# Designing a Minibinder Against the Growth Inhibitor PemK

The target is the growth inhibitor PemK, a bacterial protein.

Target sequence: MRRGDIVTVVIQGDYGKPRPALVIQSDLFSDHPSITILPITSDRRDGAPLFRLDVEPDAENGLRLPCQIMVDKAQTVRGEKIGDRIGRLTDDQMVAVNQALALWVGLG

Starting binder, a 93-residue minibinder: SERARKLLAYLRAAAEYLKKAGRRWYADDGGKQRLFIALVRKFERNLAAVPPDDVAGMKRAARRFYDDMMRAFGQSARVRFTLFLLFGRVLAS

This is the structural model for those sequences.
């Protein structure tokens, strides 16, 4: 499991329904018992383009619908909550994620 | 097109972010605050004049704004870094 992978995760409050999430934890901390992720939703909303990043489905990312990465909803979950790896974002898409995260957490 | 619509929405959101940033960062320097906000408002006006499907025109407006901000505020590491975060991908493509 590496930063940029899209995985299934069971998030608290989802009643056991797995949902896609983007791994953003640094690979240098891969032995940590918890993993920081960004949820991915097919419930797309306009009006927040700085921290809702559009992702179109493709074979590499494994998504089945147009989705958004929710940069404003970062969660840290126990590693046992992570299911299958279903795909991966491109390096270019991860640059966009990195920039949005930096803005969201106040580095800019 | 959808690409043009999304880019315009992004650039307008970046302008709103920067107006908030300018008020906060230059709260104690009214001259710099007024100039910062004026440059952002000029960017907004230039964006409004770009035809709705003209992605290249939107990027040119963003380039002009980036250059204006670097000229006036480029000595600020915070301004340089924030402009990179907001515009780095837009201007690289």
């Amino acid at each position: 499991m590496r930063r940029g992978d899209i995985v299934t995760v069971v998030i608290q409050g989802d009643y056991g329904k797995p949902r896609p999430a983007l791994v953003i934890q640094s690979d240098l901390f891969s032995d940590h018992p918890s993993i920081t992720i960004l949820p991915i939703t097919s419930d797309r909303r306009d009006g927040a383009p700085l921290f809702r990043l559009d992702v179109e489905p493709d074979a590499e990312n494994g998504l089945r619908l147009p989705c958004q990465i929710m940069v404003d909803k970062a969660q840290t979950v126990r590693g046992e909550k992570i299911g299958d790896r279903i795909g991966r974002l491109t390096d270019d898409q991860m640059v966009a994620v990195n920039q949005a995260l930096a803005l969201w957490v106040g580095l800019g | 097109s959808e690409r043009a619509r999304k880019l315009l929405a992004y650039l307008r959101a970046a302008a709103e972010y920067l107006k908030k940033a300018g008020r906060r960062w230059y709260a104690d320097d009214g001259g710099k605050q007024r100039l910062f906000i004026a440059l952002v408002r000029k960017f907004e006006r230039n964006l409004a004049a770009v035809p709705p499907d003209d992605v290249a025109g939107m990027k040119r407006a963003a380039r002009r704004f980036y250059d204006d901000m670097m000229r006036a505020f480029g000595q600020s590491a915070r301004v340089r870094f924030t402009l990179f975060l907001l515009f780095g991908r837009v201007l690289a493509s």

Every structure and every effect on binding described here was computed, not measured in a laboratory.

## 1. F84→W

The first design replaced F84, on the binder's helix 4, with tryptophan, and was expected to enhance affinity over the starting binder. In the baseline, the phenylalanine only grazed Q99, a residue on a helix of the target. The tryptophan lay firmly against it. A likely reason is size: the larger aromatic ring offers more surface to cover the Q99 side chain. W84 was carried forward into the new baseline.

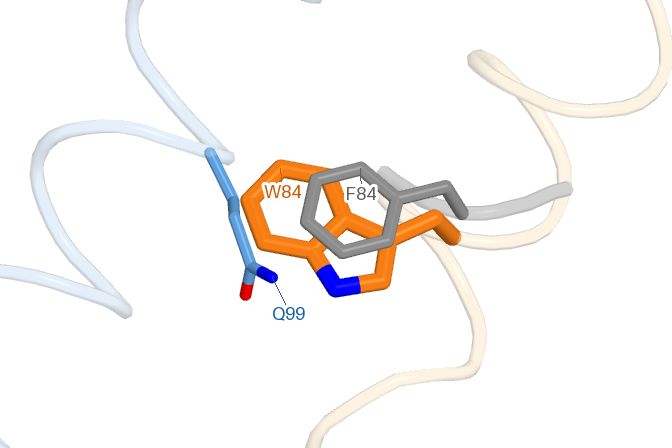
Close-up of F84→W beside the target's Q99, with the old side chain in gray, the new one in orange and the target in blue. Only one of the repeated predictions is pictured each time, with dashes for its possible hydrogen bonds; the text follows the consensus of the predictions, so the two can differ.

## 2. W25→R

W25, on the binder's helix 1, became arginine, and this design too was expected to bind more tightly than the baseline. The tryptophan had rested on the target's G108, in a loop at the end of the chain. The arginine instead formed a hydrogen bond to the backbone of G108. Two other binder residues also gained hydrogen bonds to this loop: Y17 to the backbone of G108, and R78 to the backbone of G106. Glycine has no side chain to grip, so a polar group that can reach the backbone probably suits this loop better than a broad ring. How much of the gain came from R25 itself, and how much from the other two residues, cannot be separated. R25 joined W84 in the baseline.

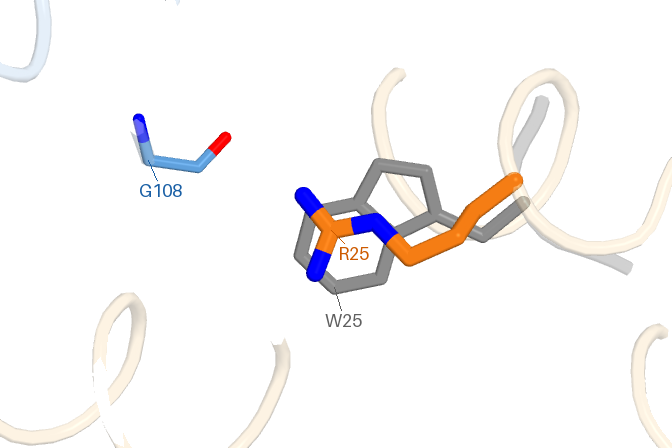
Close-up of W25→R beside the target's G108.

## 3. L85→M

Replacing L85, on helix 4, with methionine was expected to reduce affinity greatly. The leucine sat at the center of the helix 4 contact, against the target's Q99, A102 and L103. Methionine, also hydrophobic and similar in size, kept A102 and L103 but lost Q99 and touched G108 instead. The loop contacts shifted as well: Y17 and R78 lost their backbone hydrogen bonds, and T82 came away from G108, although F81 moved onto it. The longer, more flexible side chain probably fills this spot less neatly than leucine. The baseline kept L85.

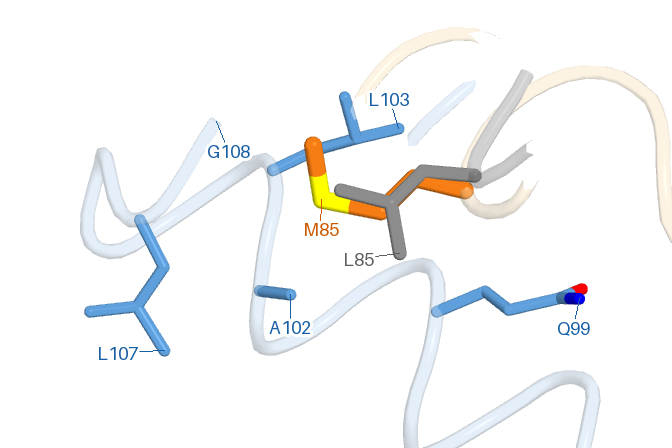
Close-up of L85→M beside the target's Q99, A102, L103, L107 and G108.

## 4. N46→D

This design exchanged N46, on the binder's helix 2, for aspartate, and its expected affinity was about the same as the baseline's. Neither side chain had a steady contact with the target. The replacement added a negative charge, but apparently too far from the interface to matter. It was not carried forward.

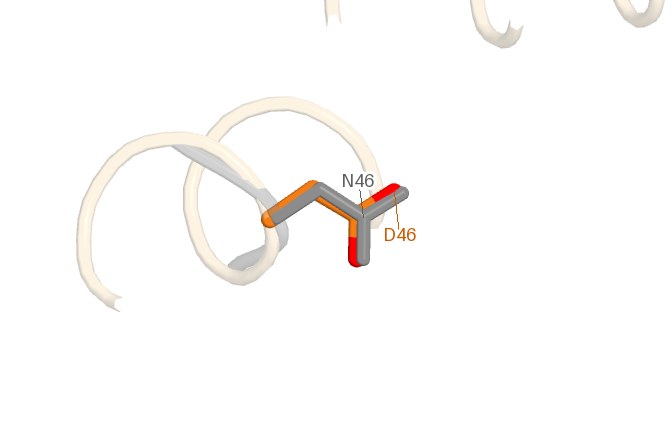
Close-up of N46→D, with no target residue near enough to be drawn.

## 5. E16→R

At E16, on helix 1, arginine replaced glutamate, reversing the charge. Almost no change in affinity was expected. As at position 46, neither the old side chain nor the new one held a steady contact with the target, which probably explains why even a full charge reversal counted for so little. The baseline retained E16.

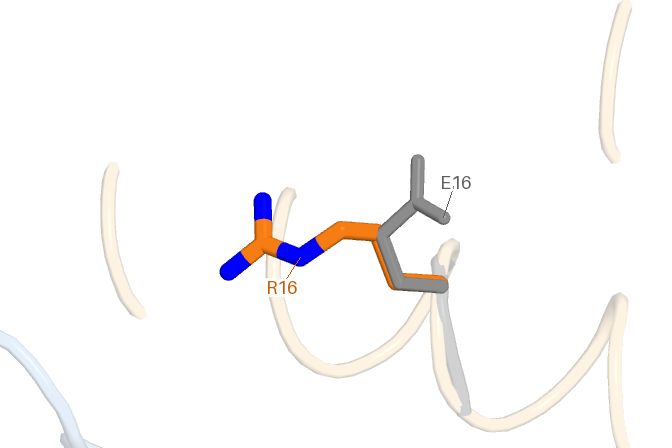
Close-up of E16→R, with no target residue near enough to be drawn.

## 6. R89→Y

Tyrosine in place of R89, on helix 4, was expected to weaken binding severely. In the baseline, the arginine did several jobs at once: it formed a salt bridge with the target's D92, hydrogen-bonded to that residue's backbone, and lay along A96 and Q99. The tyrosine made only slight contact with D92 and Q99. R78 also lost its hydrogen bond to the backbone of G106, while K6 moved against D54. The simplest inference is that an uncharged ring cannot replace a positive charge facing an aspartate. R89 stayed in the baseline.

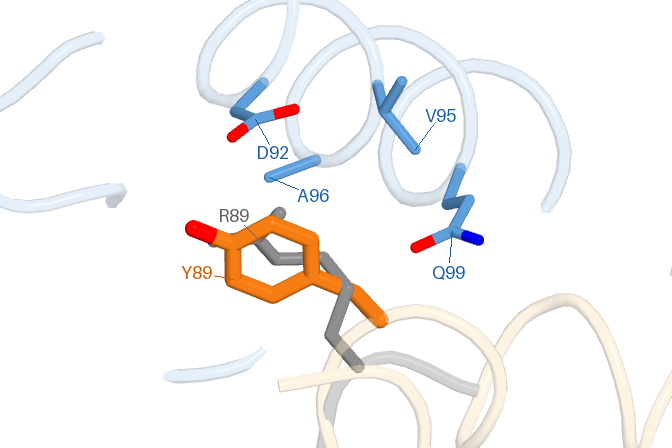
Close-up of R89→Y beside the target's D92, V95, A96 and Q99.

## 7. A13→V

A13, on helix 1, was replaced by valine, a change of only two carbon atoms, yet the design was expected to lose a great deal of affinity. The alanine rested on P49 and L50, in a loop of the target, and so did the valine. The listed contacts therefore do not explain the result. One possibility is that the helix lies so close to the loop here that even a little extra bulk is poorly tolerated. Alanine was kept.

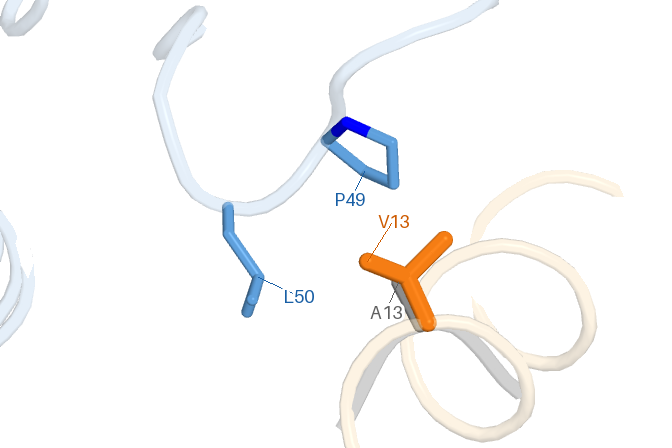
Close-up of A13→V beside the target's P49 and L50.

## 8. R89→M

This design returned to R89, this time with methionine, and a large loss of affinity was expected. The salt bridge and the backbone hydrogen bond to D92 both disappeared, as did the packing along A96 and Q99. The methionine rested on the target's V95 instead. A flexible hydrophobic chain found a hydrophobic neighbor, but that probably could not make up for leaving D92 without its charged partner. The baseline was unchanged.

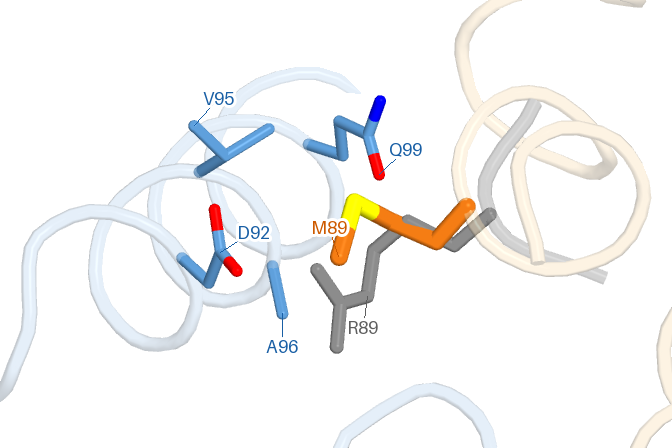
Close-up of R89→M beside the target's D92, V95, A96 and Q99.

## 9. G88→S

Serine replaced G88, on helix 4, and the design was expected to improve on the baseline's affinity. The glycine had no steady contact with the target, whereas the serine formed a hydrogen bond to Q99. A small polar side chain probably suits this place because it can meet the polar end of Q99 without needing much room. S88 joined W84 and R25 in the baseline.

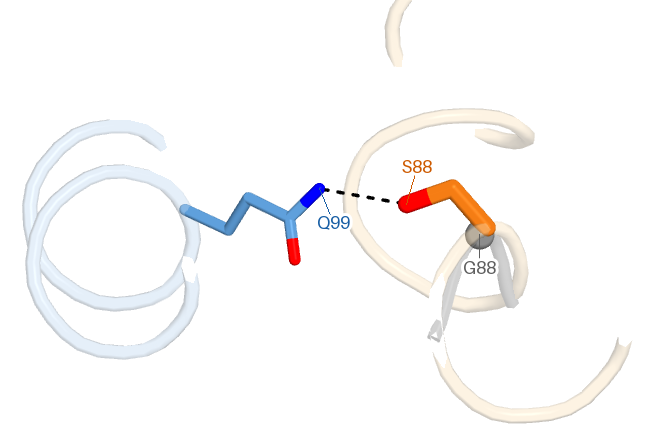
Close-up of G88→S beside the target's Q99.

## 10. R89→L

Leucine at R89 was also expected to reduce affinity, though less drastically than tyrosine or methionine had. It kept the arginine's packing on A96 and Q99 and added V95, but lost both the salt bridge and the backbone hydrogen bond to D92. The retained packing may account for the milder loss, and the missing charge for there being a loss at all. Arginine remained in place.

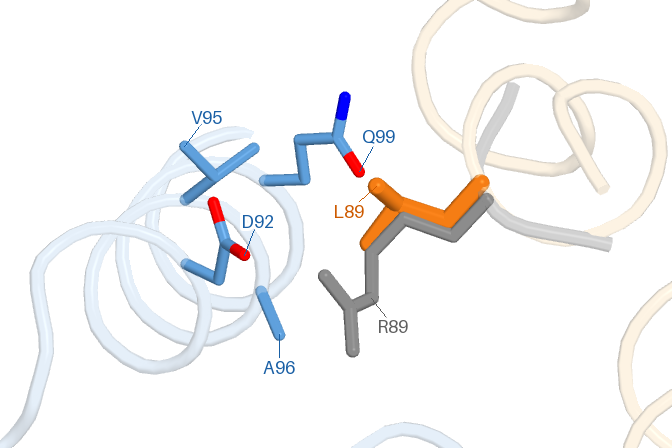
Close-up of R89→L beside the target's D92, V95, A96 and Q99.

## 11. L85→I

Isoleucine has the same atoms as leucine, arranged in a different shape. Even so, putting it at L85 was expected to cost much of the affinity. It still lay against the target's Q99 and L103, but no longer reached A102. Since size and greasiness barely changed, the branching of the side chain is the likeliest culprit. The baseline kept its leucine.

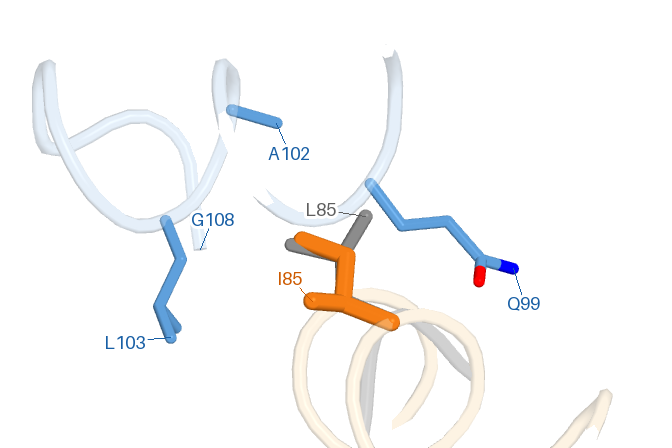
Close-up of L85→I beside the target's Q99, A102, L103 and G108.

## 12. W84→Y

The tryptophan introduced at position 84 was exchanged for tyrosine, with little expected effect on affinity. Where W84 had packed against Q99, Y84 formed a hydrogen bond to it. Elsewhere, R78 lost a hydrogen bond to the backbone of L107. Tyrosine is smaller but carries a polar hydroxyl, so one kind of contact with Q99 may roughly have paid for the other. With no clear gain, W84 stayed.

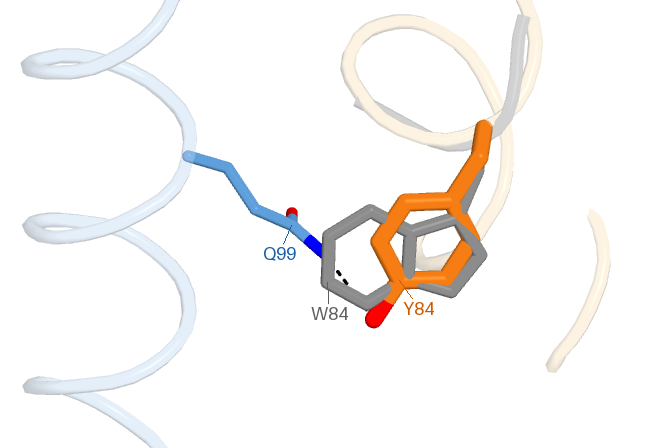
Close-up of W84→Y beside the target's Q99.

## 13. L85→K

Lysine at L85 was expected to be highly damaging to affinity. The prediction did not settle on a reliable placement for this binder, so its contacts cannot be compared with those of the baseline. The probable reason is charge: the leucine sat among A102, L103 and the side chain of Q99, where a positive charge would have no partner. L85 was retained.

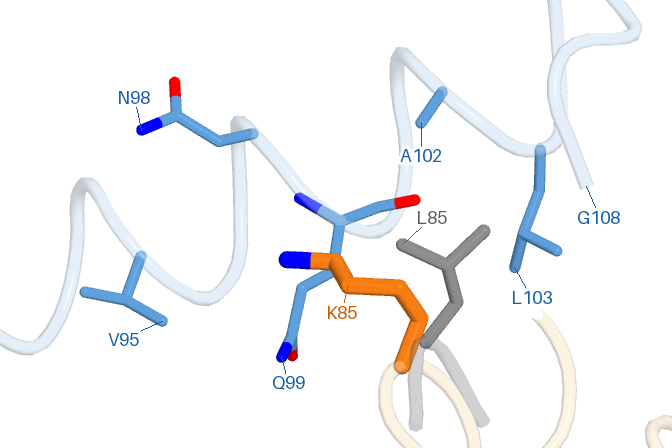
Close-up of L85→K, with the variant laid onto the earlier design's pose, beside the target's V95, N98, Q99, A102, L103 and G108.

## 14. A13→W

Tryptophan, the largest side chain, took the place of A13, and affinity was expected to fall sharply. The new ring lay on L50 but lost P49, and two neighboring binder residues, Y10 and Y17, lost their own packing on L50. The tryptophan seems to have taken space that the two tyrosines had been using. Together with the valine result, this suggests that bulk is unwelcome at position 13. Alanine stayed in the baseline.

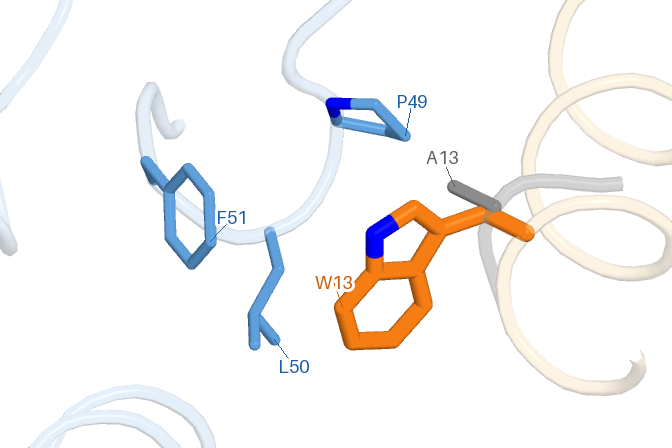
Close-up of A13→W beside the target's P49, L50 and F51.

## 15. L86→V

Shortening L86, on helix 4, to valine was expected to reduce affinity, though not as severely as the changes at L85. Both side chains rested on the target's L103. R78 also lost its hydrogen bond to the backbone of L107. The smaller valine probably covers L103 less fully, but the contacts do not show how much of the loss came from that. Leucine was kept.

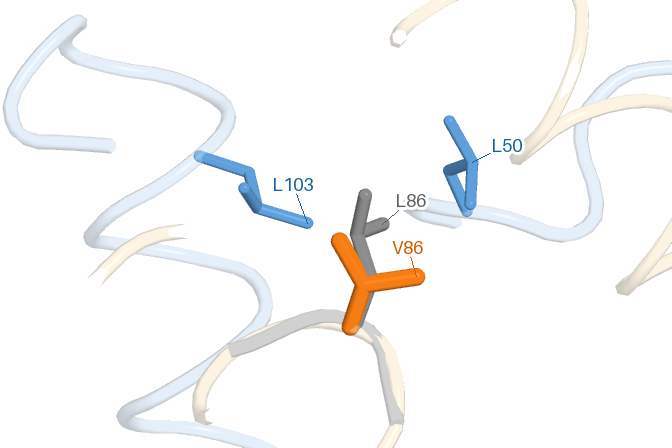
Close-up of L86→V beside the target's L50 and L103.

## 16. A9→R

Arginine replaced A9, on helix 1, and affinity was expected to stay about where it was. The contacts changed more than the outcome did: alanine had only brushed P49, whereas arginine packed on D46 and formed a salt bridge with it. In the baseline, however, the binder's R5 was already paired with D46, so a second positive charge there may have added little. The baseline kept A9.

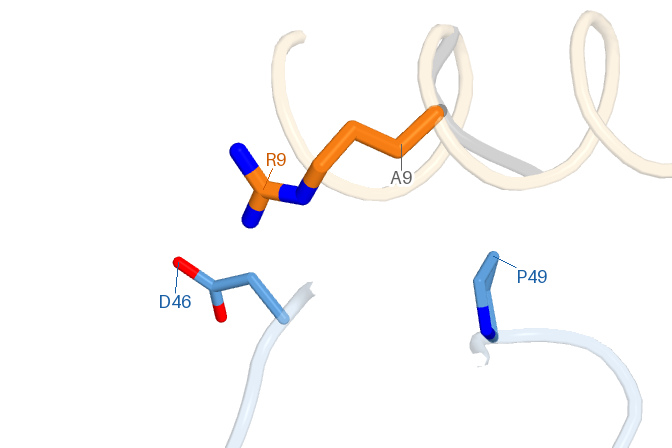
Close-up of A9→R beside the target's D46 and P49.

## 17. Y17→L

Leucine at Y17, on helix 1, was expected to bring a steep drop in affinity. It preserved the tyrosine's packing on L50 and L103 but could not form its hydrogen bond to the backbone of G108. Other contacts were lost too: R78 with the backbone of L107, T82 with G108, and L86 with L103, while F81 moved onto G108. The missing hydroxyl is a plausible cause, though the wider rearrangement may have contributed. The baseline kept Y17.

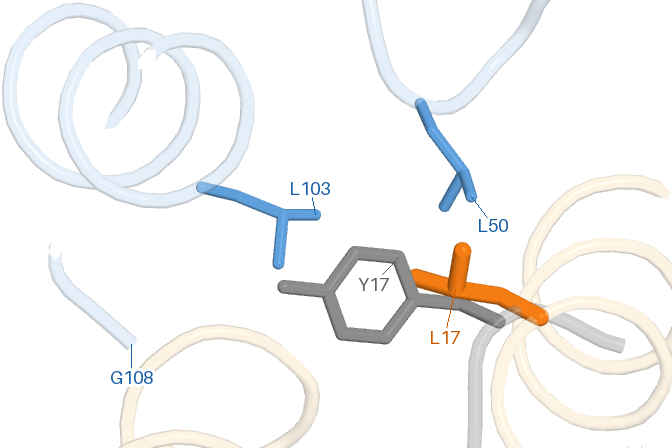
Close-up of Y17→L beside the target's L50, L103 and G108.

## The resulting binder

The best design was the baseline that had stood since G88→S, carrying F84→W, W25→R and S88 together. It was expected to bind far more tightly than the starting binder, and its modelled interface was a confident one.

Final binder sequence: SERARKLLAYLRAAAEYLKKAGRRRYADDGGKQRLFIALVRKFERNLAAVPPDDVAGMKRAARRFYDDMMRAFGQSARVRFTLWLLFSRVLAS

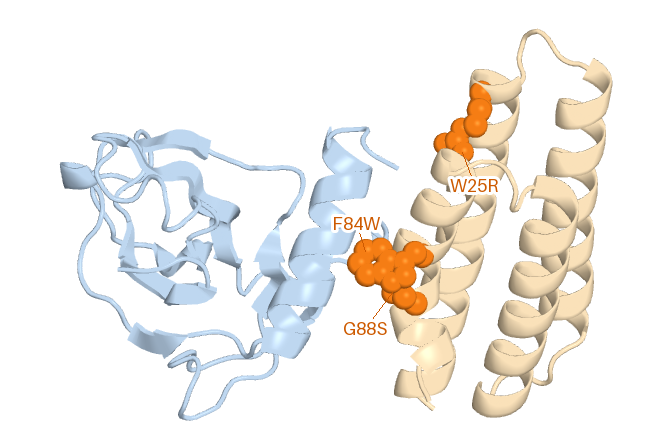
The whole final complex, with the target in pale blue, the binder in pale orange and the side chains that differ from the start as orange spheres.

## What this target wants from a binder

The predictions favor a binder that lays two helices across the target, each with its own task. On helix 4, position 85 needs leucine: methionine, isoleucine and lysine were all expected to be much worse. Position 86 also favors leucine over the smaller valine, against L103. Position 89 needs arginine to pair with D92, since none of the three uncharged replacements was expected to match it, even when packing was partly kept.

Around Q99, the predictions favor a large aromatic side chain at position 84, where tryptophan and tyrosine came out about level, and a small polar one, serine, at position 88.

On helix 1, position 13 should stay as small as alanine where it meets P49 and L50. Position 17 favors tyrosine, which combines packing with a hydrogen bond to the backbone of G108. The loop from G106 to G108 appears to reward polar side chains that reach its backbone, as Y17 and R78 do. Arginine was preferred to tryptophan at position 25, but its own role is less certain, because the final model shows no steady contact between R25 and the target.

The things to avoid are extra bulk at position 13, a change of shape or a charge at position 85, and the loss of positive charge at position 89. Charge changes away from the interface, as at positions 16 and 46, promise little, and so does a second partner for D46.